Designing an antibody against a lipoyl-binding domain

A tyrosine stands out at this site as its only aromatic residue, set in a loop amid leucines, lysines and acidic side chains. The target is a lipoyl-binding domain-containing protein from Bacillota, and the binder is an antibody Fv. All structures and binding effects here are model predictions and should not be taken for experimental findings.

Target sequence: MEKKLLMPKLRPEMEKAVLCAWLKEVGDEIKSGEPVYEIETDKVVTQVESSYDGVLKSKLYEEGDTVDVLLPVALVEEKQEAV

Starting design: VH: QVQLVQSGAEVKKPGSSVKVSCKASGGTFLAVRVSWVRQAPGQGLEWMGWIIVAVGITNYAQKFQGRVIITADESSNTAYMELNSLKSEDTAVYYCAKPGGGRGGGGDSGSLSALAIWGQGTMVTVSS VL: DIVLTQTPLSLPVSLGDQASISCRSSQSLLDEFGKNWLHWYLQKPGQSPKLLIYKASNRASGVPDRFSGSGSGTDFTLKISRVEAEDLGVYFCSQDFRLSSITFGAGTKLELK

The predicted pose of the binder on its target:
């Protein structure tokens, strides 16, 4: 089942952040709670964790892109049953 | 190349509603906002609102709050704008527009925020 | 709302002239990463708007290099080094610095004298 990882809205006034690093590659296995990419806003770098177990299916943006909050940044093919 | 194809022109009575469709052809609405912008005859451009199609989240310009409803169907790559309680001053060409964005956009530009791709426009005429 | 004021509203030119159009914002459009969220569009008669310049100074794909954008913060300029007939129409600046309140300038009509 396909799930979307979004650009998080970390504060009420946050509108955009920079995708500054990918921590996974397409095809990598991902566990819930595991960092997938890093964003920068207000001079603070934050790791964005997956809420899903699965496989990184797609990267929708590149490092250095400014992405609006709540837009999809990655697609994860979620596993239906855990290990 | 991504194209935005809008529904045809409409003639409406005051007090009625109109719903304009906008379908992405040759690409998707994945990973971007879709905006609706109108232009009255001989006038400038006026932003009405946007939708993030992937999650269904909307934001409306204050002027249209309460009268505009923007929706989308991600599976059909179609966005919709409904304007209620039409008045003669709502006579305009209505555009959908999107940024070039993300991966997977076949002819999309490299612009990630500006409205790089516009529909052909839908004339809505409101007259008695 | 962020107000964009374009000057002039009408700009009569001869073909081959240099043209310059100003857009002034009521608030700074410069973000913490040094990006200016100001864009320029051209609408030719009977057509949909076309993106010319994004983020103040970047030409969109297929836009001739006679078009250039400059400025930062609140003051922005679009220049056309040698006006051609295909450049006639209405030029709009637009900002999406605030996604809750996207706005356009009133437009500048570039027309033959």
């Amino acid at each position: 089942m396909e799930k979307k990882l979004l650009m998080p809205k970390l504060r009420p006034e946050m509108e955009k952040a920079v995708l500054c690093a990918w921590l996974k590659e397409v095809g990598d296995e991902i566990k819930s709670g595991e960092p997938v990419y890093e964003i920068e806003t207000d001079k603070v770098v934050t790791q964005v964790e997956s809420s899903y177990d699965g496989v990184l299916k797609s990267k929708l943006y590149e490092e250095g892109d400014t992405v609006d909050v709540l837009l999809p940044v990655a697609l994860v093919e979620e596993k239906q049953e855990a290990v | 190349q991504v194209q935005l194809v809008q529904s045809g022109a409409e003639v409406k009575k005051p007090g009625s509603s109109v719903k304009v469709s906008c379908k992405a052809s040759g690409g998707t609405f994945l990973a971007v906002r879709v905006s609706w912008v109108r232009q009255a005859p001989g006038q400038g451009l006026e932003w009405m609102g946007w939708i993030i199609v992937a999650v269904g989240i909307t934001n409306y310009a204050q002027k249209f709050q309460g009268r505009v409803i923007i929706t989308a169907d991600e599976s059909s790559n179609t966005a919709y704008m409904e304007l209620n309680s039409l008045k003669s001053e709502d006579t305009a060409v209505y555009y959908c527009a999107k940024p070039g964005g993300g991966r997977g956009g076949g002819g999309d530009s490299g612009s990630l925020s500006a409205l790089a791709i516009w529909g052909q426009g839908t004339m809505v005429t409101v007259s008695s | 709302d962020i107000v964009l004021t374009q000057t002039p509203l009408s700009l009569p030119v001869s073909l081959g002239d240099q043209a310059s159009i100003s857009c002034r914002s009521s608030q700074s459009l410069l973000d913490e990463f040094g990006k200016n969220w100001l864009h320029w569009y051209l609408q030719k008669p009977g057509q949909s708007p076309k993106l010319l310049i994004y983020k103040a100074s970047n030409r969109a794909s297929g836009v001739p290099d006679r078009f250039s954008g400059s400025g930062s913060g609140t003051d922005f300029t679009l220049k056309i080094s040698r006006v051609e007939a295909e450049d006639l129409g209405v030029y709009f600046c637009s900002q999406d610095f605030r996604l809750s309140s996207i706005t356009f300038g009133a437009g500048t009509k570039l027309e033959l004298k």

Binder residues are marked HC (heavy chain) or LC (light chain), and unmarked residues belong to the target. Numbering is sequential along each chain, not by an antibody scheme. At the start, HC lies against Leu60, Tyr61 and the stretch from Asp68 to Pro72, while LC meets Glu15, Lys16 and Val18. Each candidate is compared with the parent sequence, the best design up to that point.

1. Does HC Gly102Leu reduce the binder's affinity for the target? No, predicted affinity seems steady, and the parent sequence stays. This CDR-H3 glycine only grazes Leu60 and Tyr61, whereas leucine rests against Leu60, and HC Arg103 gains a salt bridge to Asp65. These added contacts bring no evident advantage.

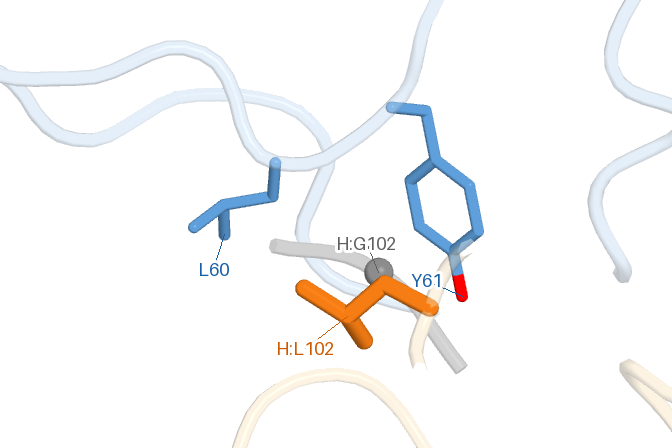
HC Gly102Leu beside Leu60 and Tyr61, with the old side chain gray, the new one orange and target residues blue. In every panel, a dashed line is a polar contact in that particular model; the text goes by what most predictions agree on, which may be fewer bonds.

2. Is the LC Ser100Lys candidate worth pursuing for binding? No, it is predicted to bind far worse. The CDR-L3 serine just brushes Glu15, so lysine might seem a natural charge partner, yet the candidate cannot be placed reliably on the target. The long side chain may disturb the loop, though the contacts do not show why.

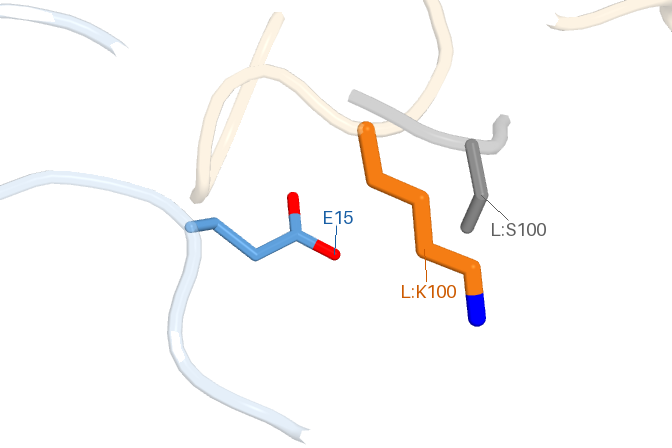
LC Ser100Lys near Glu15, overlaid on the parent's pose.

3. Would LC Glu32Leu make the binder better? Probably not; predicted binding looks about unchanged, so the glutamate stays. In CDR-L1, it hydrogen-bonds to the backbone of Asp42 but also brings its negative charge near that acidic side chain. Leucine simply leans on Asp42, and losing both the bond and the repulsion may be an even trade.

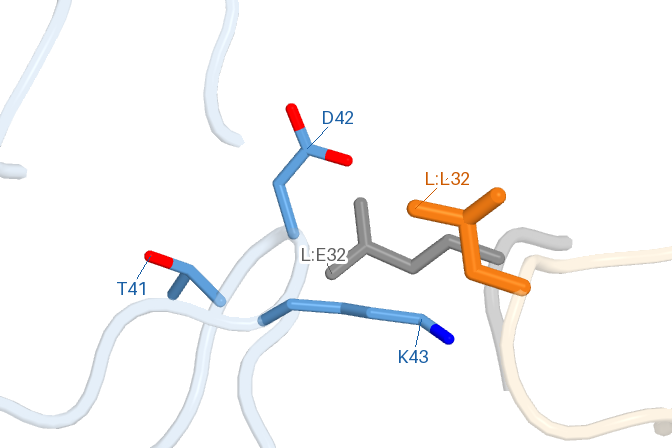
LC Glu32Leu with Thr41, Asp42 and Lys43.

4. Is the version with HC Val55Ser, LC Asp96Gln and LC Ser100Val a better binder than the parent sequence? No, it is predicted to be much poorer, and its position on the target is uncertain. In the parent, HC Val55 touches Leu6, the LC Asp96 backbone bonds to Lys16, and LC Ser100 skims Glu15. Serine offers Leu6 less nonpolar surface, but no single replacement can be blamed.

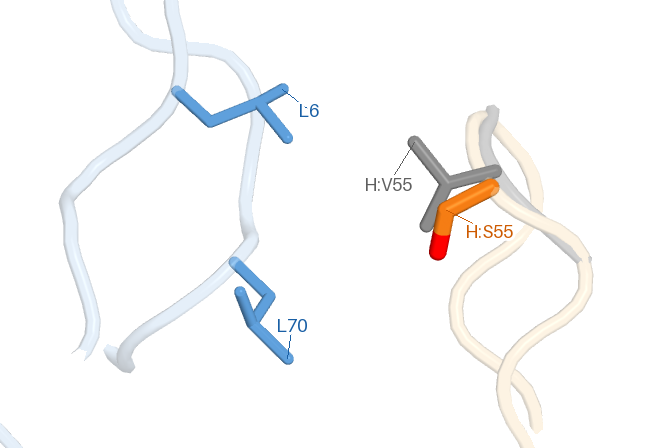
HC Val55Ser near Leu6 and Leu70, overlaid on the parent's pose.

5. Do HC Leu30Ala, LC Phe33Ile and LC Leu99Tyr together reduce affinity? Yes, predicted affinity falls sharply, and no dependable complex emerges. Originally HC Leu30 meets Leu60, LC Phe33 covers Val18 and Glu40, and LC Leu99 lies against Glu15 and Asp68. Reshaping all these hydrophobic side chains at once may spoil the fit on both chains.

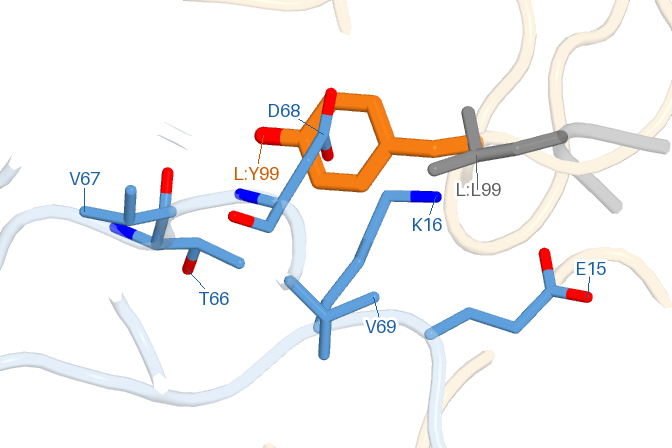
LC Leu99Tyr among Glu15, Lys16, Asp68 and Val69, overlaid on the parent's pose.

6. Is the candidate with HC Leu30Asn, LC Phe33Tyr and LC Leu99Val worth pursuing? No, it binds worse in the prediction. LC Tyr33 keeps the ring's contacts with Val18 and Glu40, and LC Val99 holds Glu15 but no longer reaches Asp68. HC Asn30 lets go of Leu60, and neighboring HC Ala31 stops packing against Leu60 and Tyr61. The lost packing plausibly outweighs a new hydrogen bond from LC Ser100 to Glu15.

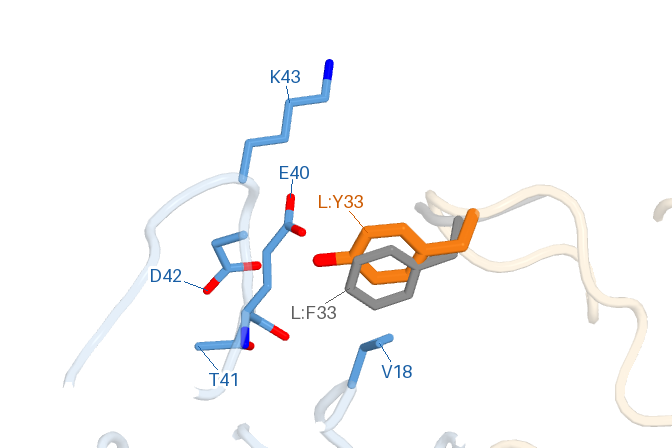
LC Phe33Tyr with Val18, Glu40 and Asp42.

7. Would HC Ile52Leu make the binder better? Probably not; it looks far worse, with no trustworthy binding mode predicted. This CDR-H2 isoleucine sits against Leu70 and Leu71. Leucine is equally large and similarly hydrophobic but branches farther from the backbone, which suggests that exact shape matters here.

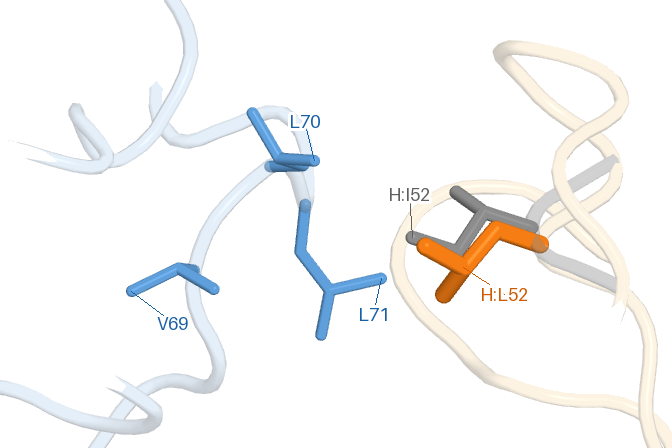
HC Ile52Leu beside Val69, Leu70 and Leu71.

8. Does the HC Arg33Tyr version bind better than the parent sequence? No, it is predicted to be a poorer binder. The CDR-H1 arginine forms a salt bridge with Asp68 and a hydrogen bond to the Val69 backbone. Tyrosine hydrogen-bonds to Asp68 and touches Leu71, but cannot supply the charge. HC Leu30 also slips off Leu60, HC Ala31 stops packing on Tyr61, and LC Asp96 loses its bond to Lys16, so the arginine may help seat the whole interface.

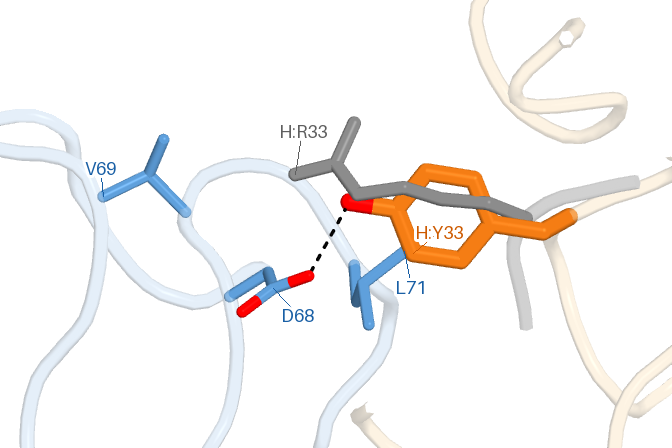
HC Arg33Tyr with Asp68, Val69 and Leu71.

9. Does HC Val55Ala reduce affinity? Yes, predicted affinity seems to decrease. Valine in CDR-H2 reaches Leu6, while alanine only grazes Leu70. HC Arg103 picks up contact with Leu60 and LC Leu99 with Lys16, but these apparently do not repay the lost hydrophobic packing.

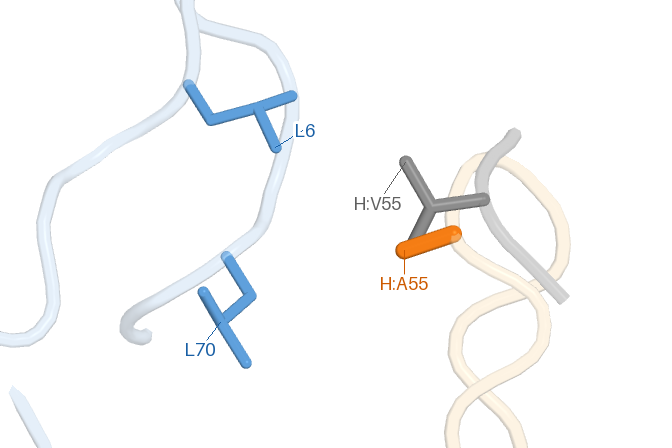
HC Val55Ala near Leu6 and Leu70.

10. Is the combination of HC Arg33Val, HC Ala54Tyr and LC Phe33Arg worth pursuing? No, it is expected to bind far worse and has no convincing placement. It removes the charge partner of Asp68, puts a large ring where alanine nestles against Lys4 and Pro72, and replaces the ring over Val18 with a charge. Any of these could be costly.

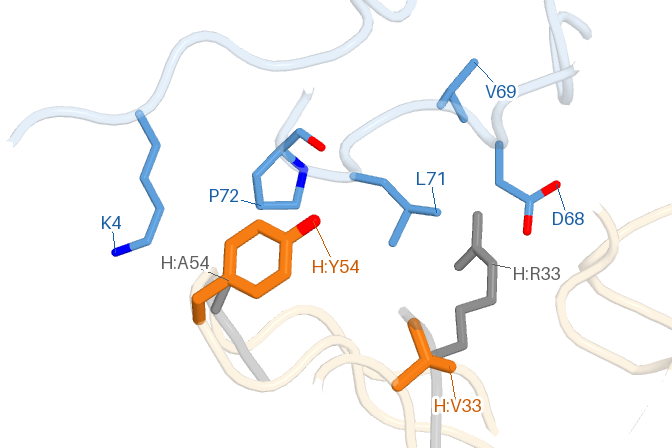
HC Ala54Tyr and HC Arg33Val near Lys4, Asp68 and Pro72, overlaid on the parent's pose.

11. Would HC Ala54Tyr, LC Asp96Gly and LC Arg98Lys make the binder better? Probably not; predicted binding looks much worse, and the arrangement is unreliable. In the parent, LC Asp96 bonds to Lys16 through its backbone, and LC Arg98 hardly meets Glu15. Tyrosine may crowd Lys4 and Pro72, or glycine may loosen CDR-L3, but the effects cannot be separated.

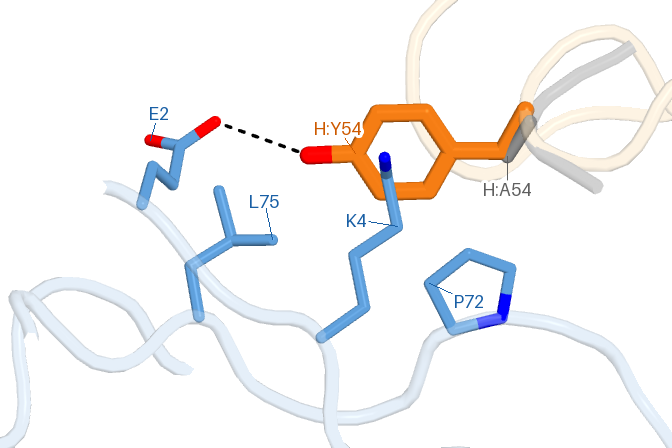
HC Ala54Tyr with Glu2, Lys4, Pro72 and Leu75.

12. Is the LC Leu99Arg version a better binder than the parent sequence? No, it is predicted to be far poorer, with no secure pose. The CDR-L3 leucine lies against Glu15 and Asp68 and bonds to Glu15 through its backbone. Those acids might seem to invite arginine, but Lys16 is nearby and HC Arg33 already pairs with Asp68, so another long, positive side chain may fit badly.

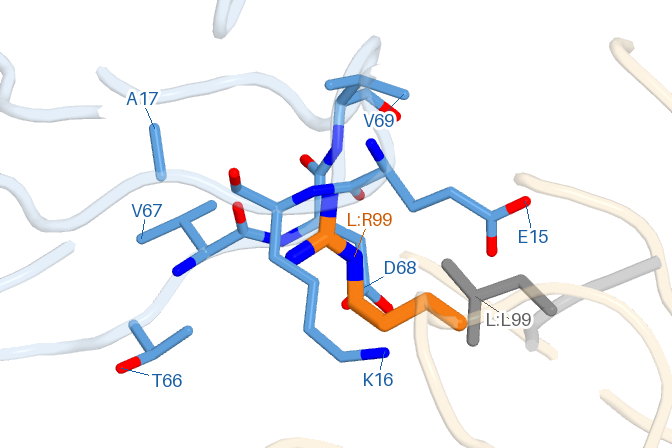
LC Leu99Arg among Glu15, Lys16 and Asp68, overlaid on the parent's pose.

13. Do HC Gly102Ala, LC Phe33Leu and LC Leu99Phe reduce affinity? Yes, computed affinity goes down. HC Ala102 gains contact with Tyr61, and LC Phe99 keeps Glu15 while exchanging Asp68 for Val69. LC Leu33, however, scarcely reaches Val18 and leaves Glu40. LC Glu32 also loses its bond to Asp42, and HC Arg33 comes near the like-charged Lys16. A looser CDR-L1 is one possible cause.

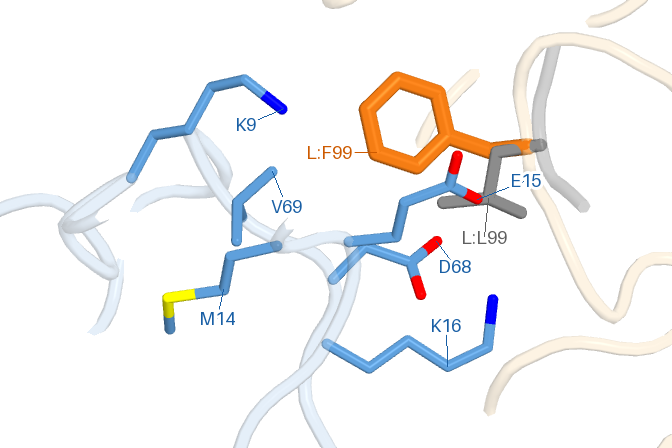
LC Leu99Phe with Glu15, Lys16, Asp68 and Val69.

14. Is the candidate with HC Arg33His, LC Leu99Asn and LC Ser100Thr worth pursuing? No, its predicted binding is far worse, and where it sits is unclear. Histidine is shorter than arginine and mostly neutral, making it a doubtful partner for Asp68. Asparagine gives up leucine's nonpolar bulk against Glu15 and Asp68, and threonine adds a branch near Glu15. Their separate contributions are unknown.

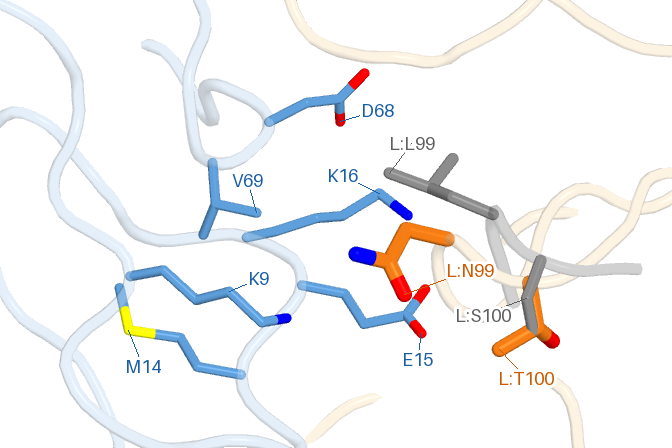
LC Leu99Asn and LC Ser100Thr near Glu15, Lys16 and Asp68, overlaid on the parent's pose.

15. Would HC Val55Trp, HC Leu112Arg and LC Leu99Val make the binder better? Probably not; the prediction is far worse and yields no credible complex. Tryptophan is much bulkier than the valine facing Leu6, and arginine puts a charge where leucine meets Tyr61. LC Val99 is compatible with a bound pose in candidate 6, which casts some suspicion on the HC replacements.

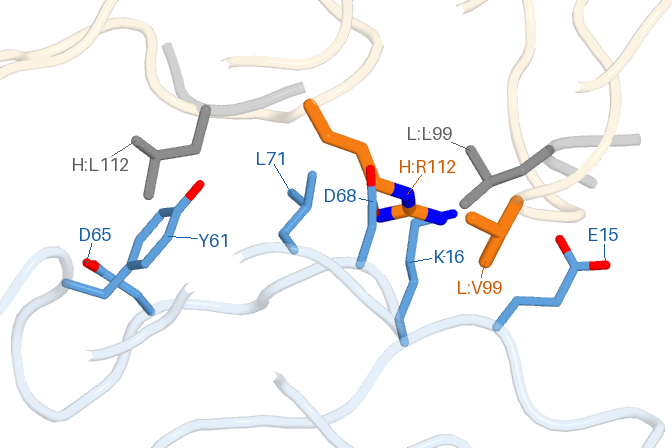
HC Leu112Arg and LC Leu99Val near Glu15, Tyr61 and Asp68, overlaid on the parent's pose.

16. Does the version with HC Gly105Leu, HC Leu112Asn and LC Phe97Val bind better than the parent sequence? Yes, it is predicted to be the better binder and becomes the parent sequence, carrying all three replacements forward. In CDR-H3, Leu105 reaches Leu60 where glycine makes no lasting contact, while Asn112 gives up Tyr61. LC Val97, like the phenylalanine, only skims Glu15 and Lys16. Contacts from HC Ile57 to Leu70, LC Glu32 to Asp42 and LC Phe33 to Glu40 disappear. The new leucine packing may help, but the gain belongs to the set and the contacts do not fully explain it.

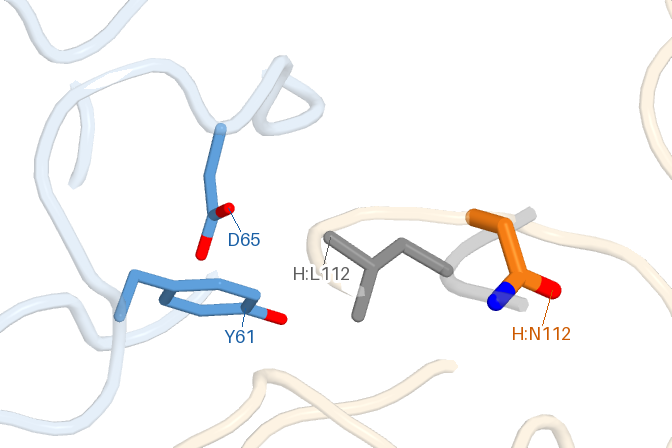
HC Leu112Asn with Tyr61 and Asp65.

17. Does HC Ala54Arg reduce affinity? Yes, predicted affinity drops steeply, and the binder cannot be positioned with confidence. Alanine fits against Lys4 and Pro72, where arginine adds both bulk and a charge matching the lysine's. Both candidates with tyrosine here also fare badly, consistent with a shortage of room.

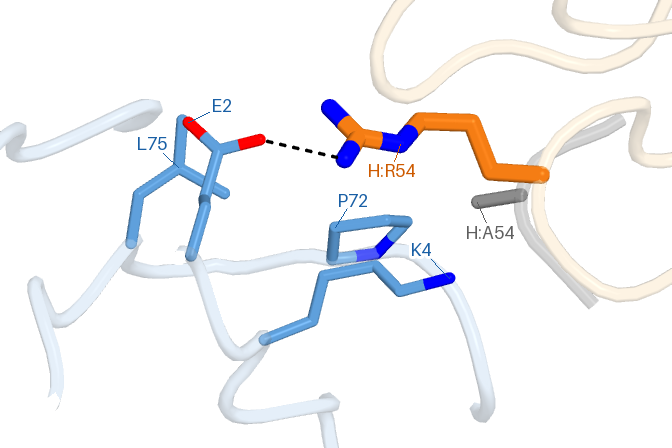
HC Ala54Arg with Glu2, Lys4, Pro72 and Leu75.

18. Is the LC Trp37Tyr candidate worth pursuing for binding? Yes, it is predicted to bind better, and the replacement is kept. The framework tryptophan lies against Lys16 and Thr66, whereas tyrosine hydrogen-bonds to Lys16. A smaller ring with a hydroxyl seems to suit the lysine's charged tip, even though LC Arg98 now sits near that same positive charge.

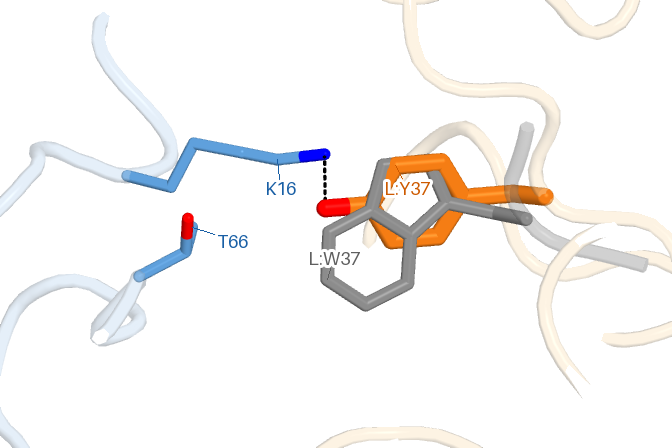
LC Trp37Tyr with Lys16 and Thr66.

Candidate 18 is the best overall, combining HC Gly105Leu, HC Leu112Asn, LC Phe97Val and LC Trp37Tyr. It is predicted to bind far better than the starting design, with a confidently modelled interface.

Final design: VH: QVQLVQSGAEVKKPGSSVKVSCKASGGTFLAVRVSWVRQAPGQGLEWMGWIIVAVGITNYAQKFQGRVIITADESSNTAYMELNSLKSEDTAVYYCAKPGGGRGLGGDSGSNSALAIWGQGTMVTVSS VL: DIVLTQTPLSLPVSLGDQASISCRSSQSLLDEFGKNYLHWYLQKPGQSPKLLIYKASNRASGVPDRFSGSGSGTDFTLKISRVEAEDLGVYFCSQDVRLSSITFGAGTKLELK

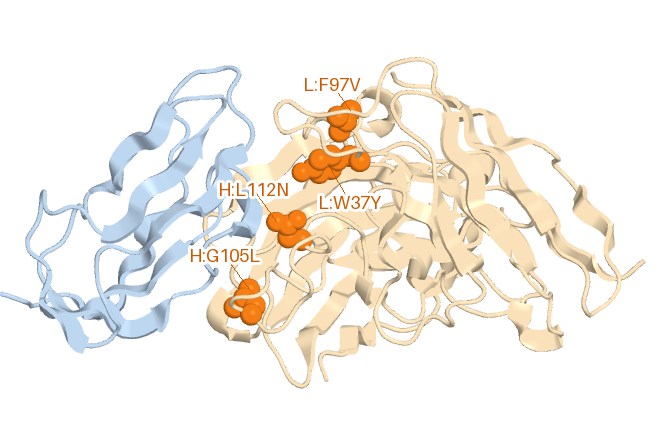
The whole final complex, with the target pale blue, the binder pale orange and side chains that differ from the start as orange spheres.

What does this target want from a binder? The predictions favor closely fitted nonpolar side chains on its hydrophobic patches: HC Ile52 against Leu70 and Leu71, HC Val55 against Leu6, and a small HC Ala54 beside Lys4 and Pro72. With less direct evidence, they favor HC Leu30 and Ala31 at Leu60 and Tyr61, an aromatic LC residue 33 over Val18, and LC Leu99 against Glu15 and Asp68.

Among polar contacts, they favor HC Arg33 paired with Asp68 and LC Tyr37 bonded to Lys16. The final model adds support from salt bridges joining HC Glu74 to Lys4, HC Arg103 to Glu62, LC Asp31 to Lys16 and LC Arg98 to Glu15. There HC Asn112 bonds to the Thr66 backbone, while HC Leu105 is no longer a steady contact, so its role remains uncertain.

The predictions argue against reshaping HC Ile52, shrinking HC Val55, enlarging HC Ala54, removing the charge of HC Arg33, or placing positive side chains at LC positions 99 and 100 merely because acids lie nearby. Leucine at HC 102 or LC 32 appears tolerated but brings no predicted gain.